# Minibinder substitutions against a bacterial DUF2203 family protein

A lysine projects from a strand of this bacterial DUF2203 family protein, offering a positive charge at a site otherwise formed largely by helices and loops. Structures and changes in binding are all computational predictions, and no measurement has confirmed them.

Target: MSARPPAPRTSKSPTSPASTASSSGPRSSPSRRRLEAQRDDRVMKFFTVAEAELLIPELEKVFDAVAELTAQAEVKAGSLRRRQATQDRDPAASAIERAQLQFLASGINQWLQKIVDLGALPKGVDPALVDFPSRLDGREVYLCWKLGDKKLTHYHAVGEGFSNRKPLPKRRPS

Starting minibinder, 71 residues: ELTRAEIYERLAEEARRLAREALERDEYAGYRERSNYYILRIPNFGGRSYWVLFRFDDGRPTLLLIFEAAR

Co-folded model of the target and the binder:
């Protein structure tokens, strides 16, 4: 499992291989699809530690795939930026690489969407980081998972970050 | 009014703003100075959602990829 991404070849554009939103002028027509955005608050899942730990094998599978796809996507993105910077006059090769990058990005999205559908929040790819919404003593917190963790051991409060992680309270035998 | 390029530039600006805010809140504090790669989801930007793959260089976000998220 590769934990280190290739060195970034650029610090900025081009940053998008995939199709983005159209640039039509005045505004999009009203859409019934906006109902799901209005419901995001109502579908938040709060995990127990045990529930989140059951998902660790699935997260490992997802991030194994995402790491491979991301490494490949970075190579293609770097090649496209290099062609642009040198005004490479091979438009067929550039078109092929853009299509390849779009395919890779679609794959990354499909894998990451699995985590979102479970109710968890991807935060990093290398290292792989996921937060699980949870409650501890009536307060909303995030349970922190990093690839390699076989159990959840830390949490942080909403509004605090990774460096302010606290150890989970020790479980009591009943 | 806005071209596709202008919409994309606005999305990149929003991504950088969100990354800086997350850094200020220490969401990535343990990893900001290394070759670590992070992900943001930007929902409902012009009716579409996006993933942004990025890293920090000298405390500044460098965007690597922006791509559409499935619904």
């Amino acid at each position: 499992m590769s934990a280190r991404p290739p060195a970034p070849r650029t610090s900025k554009s081009p940053t998008s291989p995939a199709s983005t939103a159209s640039s039509s002028g005045p505004r999009s027509s009203p859409s019934r699809r906006r109902l799901e955005a209005q419901r995001d608050d109502r579908v938040m899942k709060f995990f127990t530690v045990a529930e989140a730990e059951l998902l660790i094998p699935e997260l490992e599978k997802v991030f194994d795939a995402v790491a491979e796809l991301t490494a490949q996507a970075e190579v293609k993105a770097g090649s496209l930026r290099r062609r642009q910077a040198t005004q490479d006059r091979d438009p067929a090769a550039s078109a092929i690489e853009r299509a390849q990058l779009q395919f890779l990005a679609s794959g990354i999205n499909q894998w990451l969407q699995k985590i979102v559908d479970l109710g968890a929040l991807p935060k990093g790819v290398d290292p792989a980081l996921v937060d699980f919404p949870s409650r501890l003593d009536g307060r909303e917190v995030y349970l922190c998972w990093k690839l390699g963790d076989k159990k959840l051991t830390h949490y942080h409060a909403v509004g605090e970050g990774f460096s302010n992680r606290k150890p989970l309270p020790k479980r009591r035998p009943s | 009014e806005l071209t596709r390029a202008e919409i994309y530039e606005r999305l990149a600006e929003e991504a950088r703003r969100l990354a800086r805010e997350a850094l200020e809140r220490d969401e990535y504090a343990g990893y900001r100075e290394r070759s670590n790669y992070y992900i943001l989801r930007i929902p409902n930007f012009g009716g579409r959602s996006y993933w942004v793959l990025f890293r920090f260089d000298d405390g500044r976000p460098t965007l690597l990829l922006i791509f559409e998220a499935a619904r």

Each step modifies the running best, initially the starting design, and is compared with it. Residues belong to the binder unless assigned to the target.

## Step 1: Ile7→Tyr/Pro43→Asn/Phe67→Ile

The variant outperforms the starting design in silico, and all three substitutions carry forward. On strand 3, Ile67 keeps phenylalanine's nonpolar packing against target Ala105 and Ile108 but gives up target Asn109. Positions 7 and 43 make no lasting contact before or after. The binder shifts and loses a backbone hydrogen bond, so the contacts do not explain the gain.

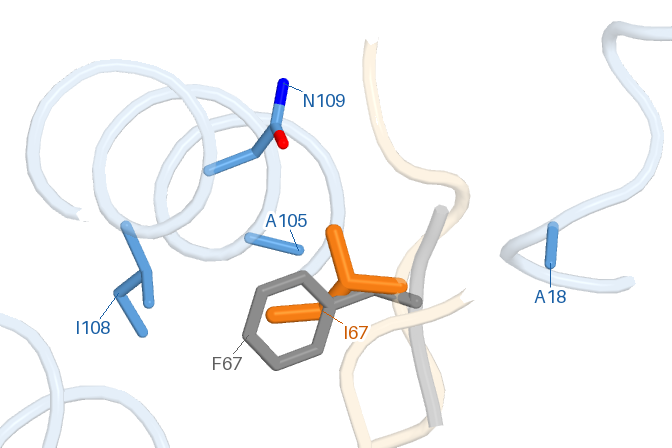
Phe67→Ile near target Ala105, Ile108 and Asn109, with the old side chain gray, the new one orange and target residues blue. These views use one predicted model apiece and draw its polar contacts as dashes; the description keeps to bonds found in a majority of the models.

## Step 2: Arg25→His/Leu65→Glu

Predicted binding is much weaker, and no reliable complex emerges. Helix residue Arg25 only grazes the target, whereas Leu65 on strand 3 rests against target Ala73 and Leu101. A carboxylate probably suits that nonpolar patch poorly.

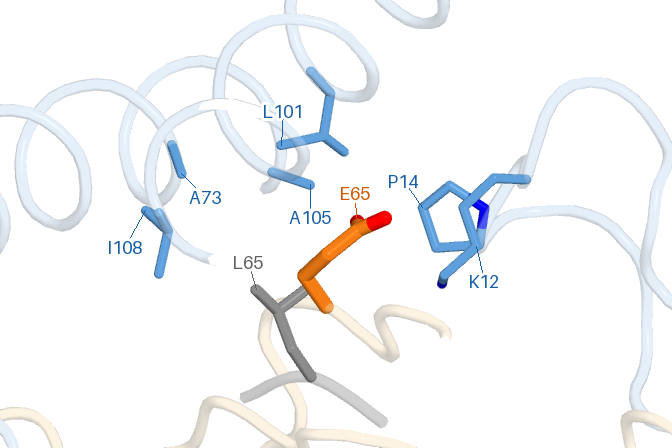
Leu65→Glu with target Ala73, Leu101 and Ile108.

## Step 3: Tyr8→Trp/Asp26→Leu/Glu68→Phe/Arg71→Asn

By the score, this variant is far inferior. Loop residue Asp26 hydrogen-bonds to target Ser163 and pairs its backbone with target Phe162. Leucine, whose side chain cannot hydrogen-bond, keeps neither link as the binder moves. Trp8 gains packing on target Pro14, and positions 68 and 71 remain marginal, making the lost loop anchor a likely cause.

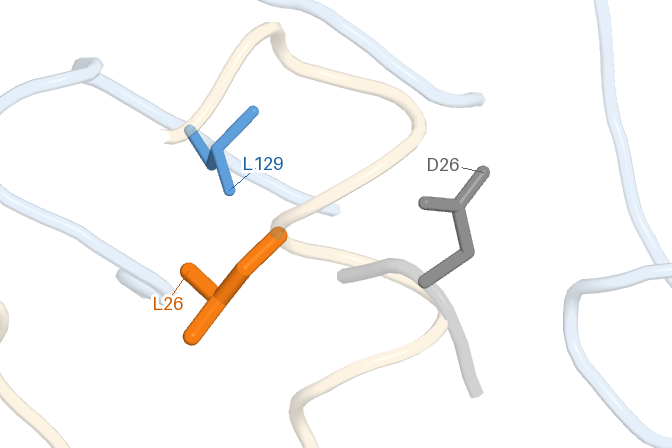
Asp26→Leu near target Leu129, with the old binder superimposed on the new pose.

## Step 4: Glu21→Thr/Glu27→Leu

The pair underperforms in silico. Loop residue Glu27 forms a salt bridge with the strand lysine, target Lys123, while uncharged Leu27 merely brushes target Gly161 and Phe162. Position 21 stays off the interface, which suggests that losing the charge pair is the cost.

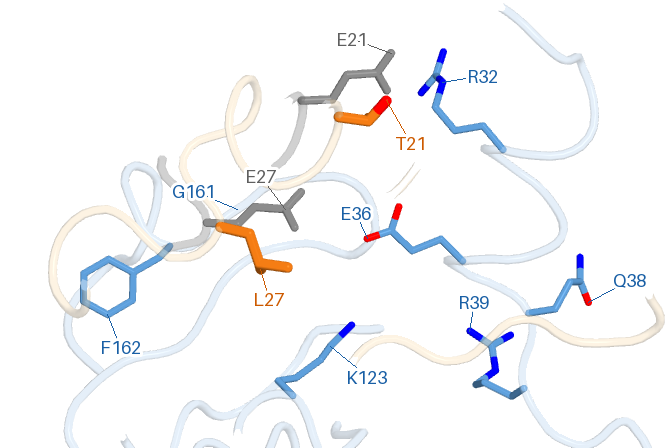
Glu27→Leu and Glu21→Thr, with target residues including Lys123, Gly161 and Phe162.

## Step 5: Arg25→Tyr/Tyr31→Ile/Ile39→Trp

Predicted binding becomes far weaker, with no dependable placement of the binder. In the running best, Ile39 on strand 1 nestles against target Leu112 and Pro122 through Val125, and bonds to the backbone of target Lys123. Tryptophan may be too bulky here. Replacing Tyr31 also removes a loop ring covering target Pro127, Leu129 and Phe162.

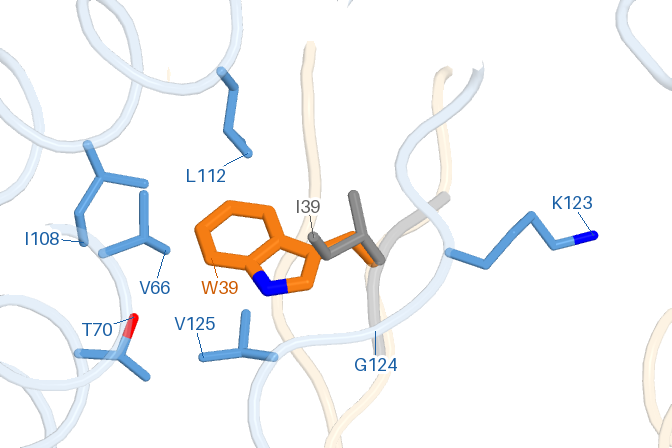
Ile39→Trp beside target Leu112, Lys123 and Val125, with the variant overlaid on the earlier pose.

## Step 6: Glu14→Gln/Gly30→Val/Ile67→Met

This combination is greatly inferior by the score and has no convincing pose. Of the replaced residues, only Ile67 packs on the target. Methionine is also nonpolar but more flexible, and valine may strain the loop at Gly30. The cause remains unresolved.

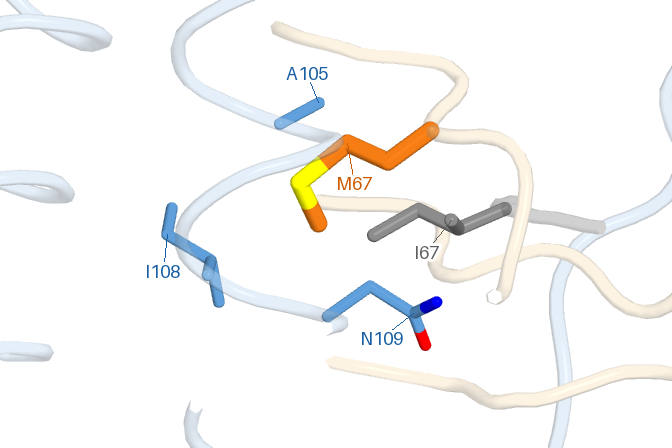
Ile67→Met with target Ala105, Ile108 and Asn109.

## Step 7: Ile39→Val/Leu53→Ile

Predicted binding is essentially unchanged, and the running best stays. The shorter Val39 loses target Leu112 but preserves the backbone bond to target Lys123. On strand 2, Ile53 retains target Ile108 and releases target Thr70. These conservative substitutions appear tolerable together.

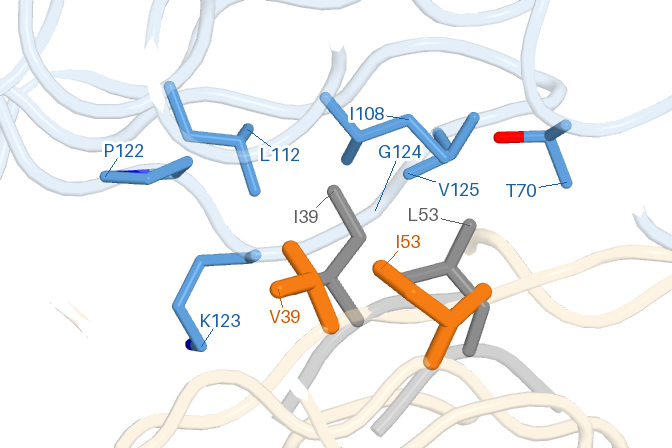
Ile39→Val and Leu53→Ile among target Thr70, Ile108, Leu112 and Lys123.

## Step 8: Ile39→Val/Trp51→Phe/Ile67→Phe/Ala69→Pro

In silico, the variant underperforms badly. Trp51 on strand 2 hydrogen-bonds to target Asn109 and packs against it and target Leu112, Val116 and Pro122. Phenylalanine, smaller and lacking the ring NH, holds only the last two. Val39 appears tolerated in step 7, which casts suspicion on position 51. However, Phe67 and Pro69 may contribute: the binder shifts, Ala70 loses its backbone bond to target Asn109, and Arg55 approaches the like-charged target Arg81.

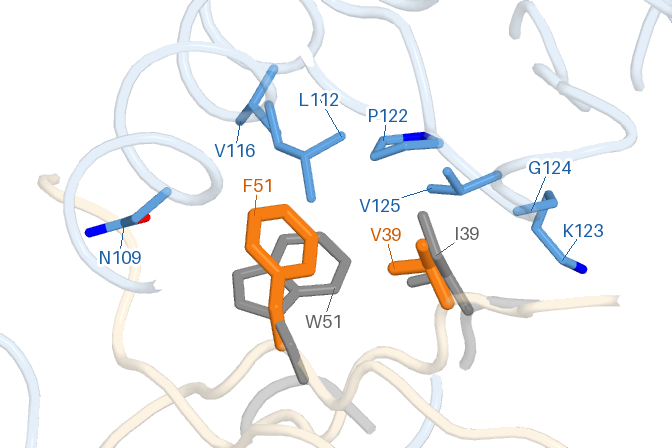
Ile39→Val and Trp51→Phe with target Asn109, Leu112, Val116 and Pro122.

## Step 9: Arg48→Gln/Ile66→Asp

Predicted binding is much weaker, and the pose becomes uncertain. Arg48 has no persistent contact and Ile66 only skims target Ala18, so the interface offers little explanation. Aspartate favors strands poorly and might destabilize strand 3.

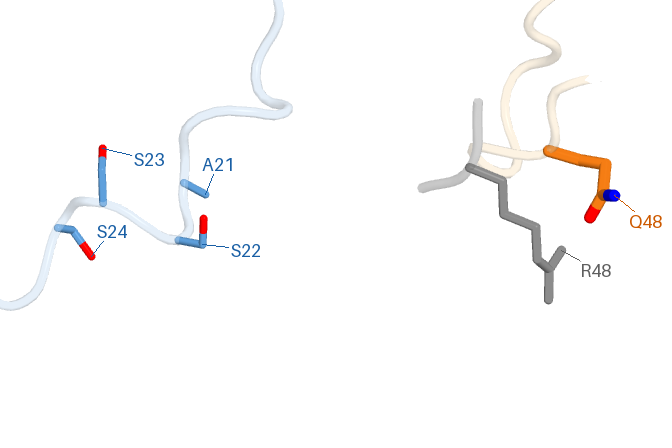
Arg48→Gln near target Ala21, Ser22, Ser23 and Ser24.

## Step 10: Tyr31→Leu/Asn36→Trp/Leu64→Tyr/Ile67→Asn

The score rates this set far inferior, and no credible complex forms. All four original residues pack on the target: Tyr31 and Asn36 around target Pro127, Leu64 on target Glu74, and Ile67 on target Ala105 and Ile108. Polar asparagine plausibly mismatches that last patch, though any of the four could be responsible.

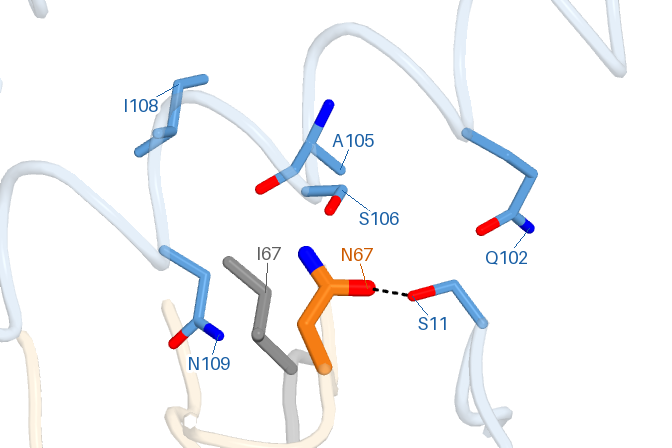
Ile67→Asn with target Ala105, Ile108 and Asn109.

## Step 11: Ala29→Pro/Tyr37→Arg

Predicted binding is stronger, and this pair joins the running best. On strand 1, Arg37 replaces tyrosine's hydrogen bond to target Glu74 with a salt bridge, and its backbone pairs with target Asp126 as well as Val125. Pro29 packs on target Leu129 and Phe162, where alanine had little contact, and may stiffen its loop. Ser35 also gains a hydrogen bond to target Asp126. Either substitution could drive the gain.

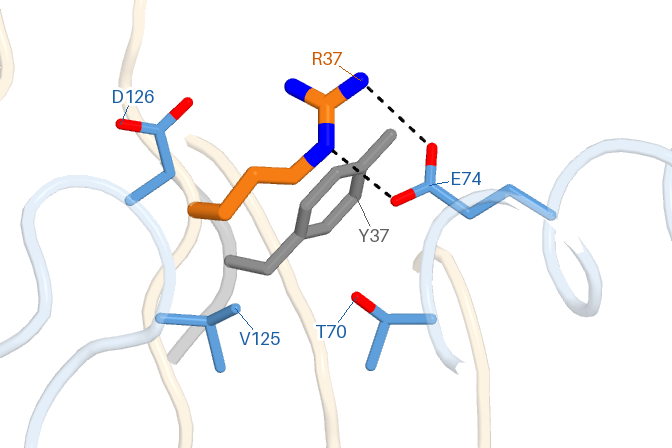
Tyr37→Arg beside target Glu74, Val125 and Asp126.

## Step 12: Asp26→Ile/Ile39→Tyr/Gly47→Val/Ile67→Gly

The variant heavily underperforms in silico, without a trustworthy pose. Isoleucine cannot supply Asp26's side-chain hydrogen bonds, tyrosine may crowd the target strand at position 39, and Gly67 has no side chain to cover target Ala105 and Ile108. These effects cannot be separated.

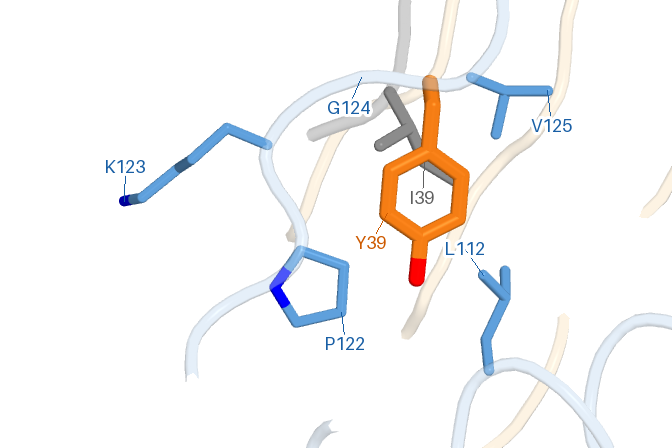
Ile39→Tyr with target Leu112, Pro122, Lys123 and Val125.

## Step 13: Tyr28→Trp/Pro29→Phe/Arg48→Pro/Arg71→Glu

By the score, the result is inferior. Trp28 gains packing on target Lys123, while Phe29 keeps target Phe162 but trades target Leu129 for Lys146. Positions 48 and 71 remain peripheral. Asp26 and Ser35 each lose a hydrogen bond, suggesting that the larger rings unsettle the loop.

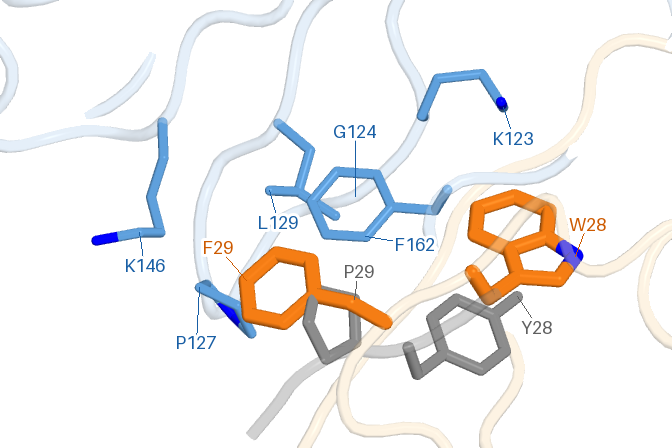
Pro29→Phe and Tyr28→Trp near target Lys123, Leu129, Lys146 and Phe162.

## Step 14: Arg37→Tyr/Tyr38→Met/Gly46→Val/Ile67→Phe

Predicted binding is substantially weaker. Tyr37 hydrogen-bonds to target Glu74, but the salt bridge and the backbone bond to target Asp126 disappear. Met38 loses tyrosine's packing on target Leu129, Phe67 regains target Asn109, and position 46 stays out of contact. The result is consistent with a benefit from Arg37 without isolating it.

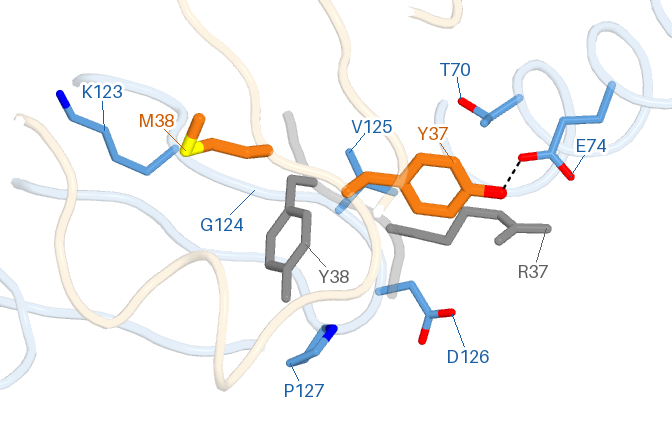
Arg37→Tyr and Tyr38→Met with target Glu74, Val125, Asp126 and Pro127.

## Step 15: Ala12→Gly/Ser49→Asp/Leu53→Ile/Asp57→Val

This variant is superior by the score, and all four substitutions carry forward. Only position 53 touches the target, and isoleucine makes less contact than leucine did with target Thr70, Glu74 and Val125. As the binder shifts, Tyr38 gains target Pro127 and Ile39 gains target Gly124. Strand 1 may sit better, but the contacts give no clear cause.

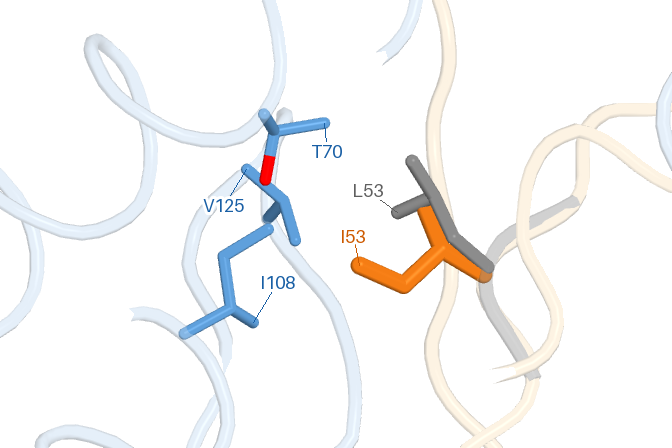
Leu53→Ile near target Thr70, Ile108 and Val125, with the old binder superimposed on the new pose.

## Step 16: Glu27→Asp/Tyr28→Phe/Asn36→Gly

The trio underperforms in silico. Asp27 keeps the negative charge but loses the salt bridge to target Lys123, probably because it is shorter. Positions 28 and 36 have little contact either way. At target Asp126, a salt bridge from Arg34 replaces Ser35's hydrogen bond, apparently without compensating.

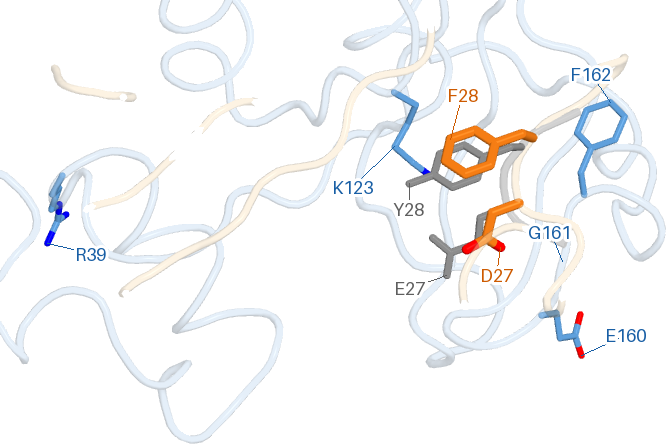
Glu27→Asp and Tyr28→Phe with target Lys123, Glu160, Gly161 and Phe162.

## The resulting design

The best design overall comes from step 15 and combines the substitutions of steps 1, 11 and 15. Its predicted binding is far stronger than the starting design's, and its interface is modelled with confidence. Arg4, Tyr7 and Tyr8 in the binder's helix also contact the target's N-terminal loop.

Final sequence: ELTRAEYYERLGEEARRLAREALERDEYPGYRERSNRYILRINNFGGRDYWVIFRFVDGRPTLLLIIEAAR

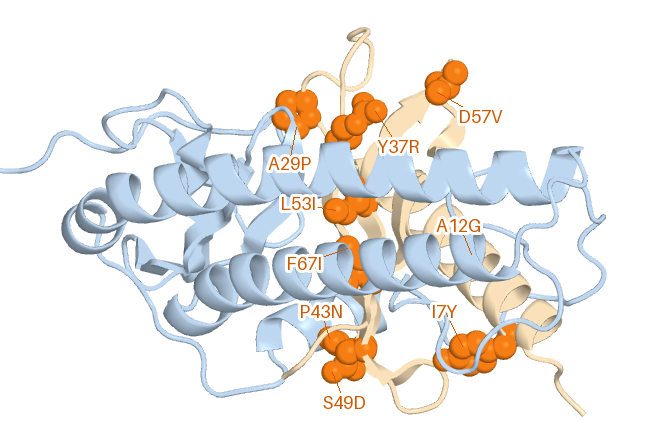
The final complex, with the target pale blue, the binder pale orange and side chains that differ from the start as orange spheres.

## What this target wants

Every step combines substitutions, so single-position preferences are inferences. The predictions favor a binder strand that pairs with the backbone of target Lys123, Val125 and Asp126, with a compact aliphatic residue at 39 and tyrosine at 38. Complementary charges flank it: Arg37 for target Glu74, and Glu27 reaching target Lys123.

In the binder's loop, they favor hydrogen-bonding Asp26 at target Ser163 and Pro29 against target Leu129 and Phe162. Against the target's helices, they favor Trp51, which both packs and bonds to target Asn109, and nonpolar Leu65 and Ile67.

The predictions argue against aromatic bulk at 39, nonpolar residues at 26, a shorter or uncharged residue at 27, a smaller ring at 51, replacing Tyr31, and polar residues at 65 through 67.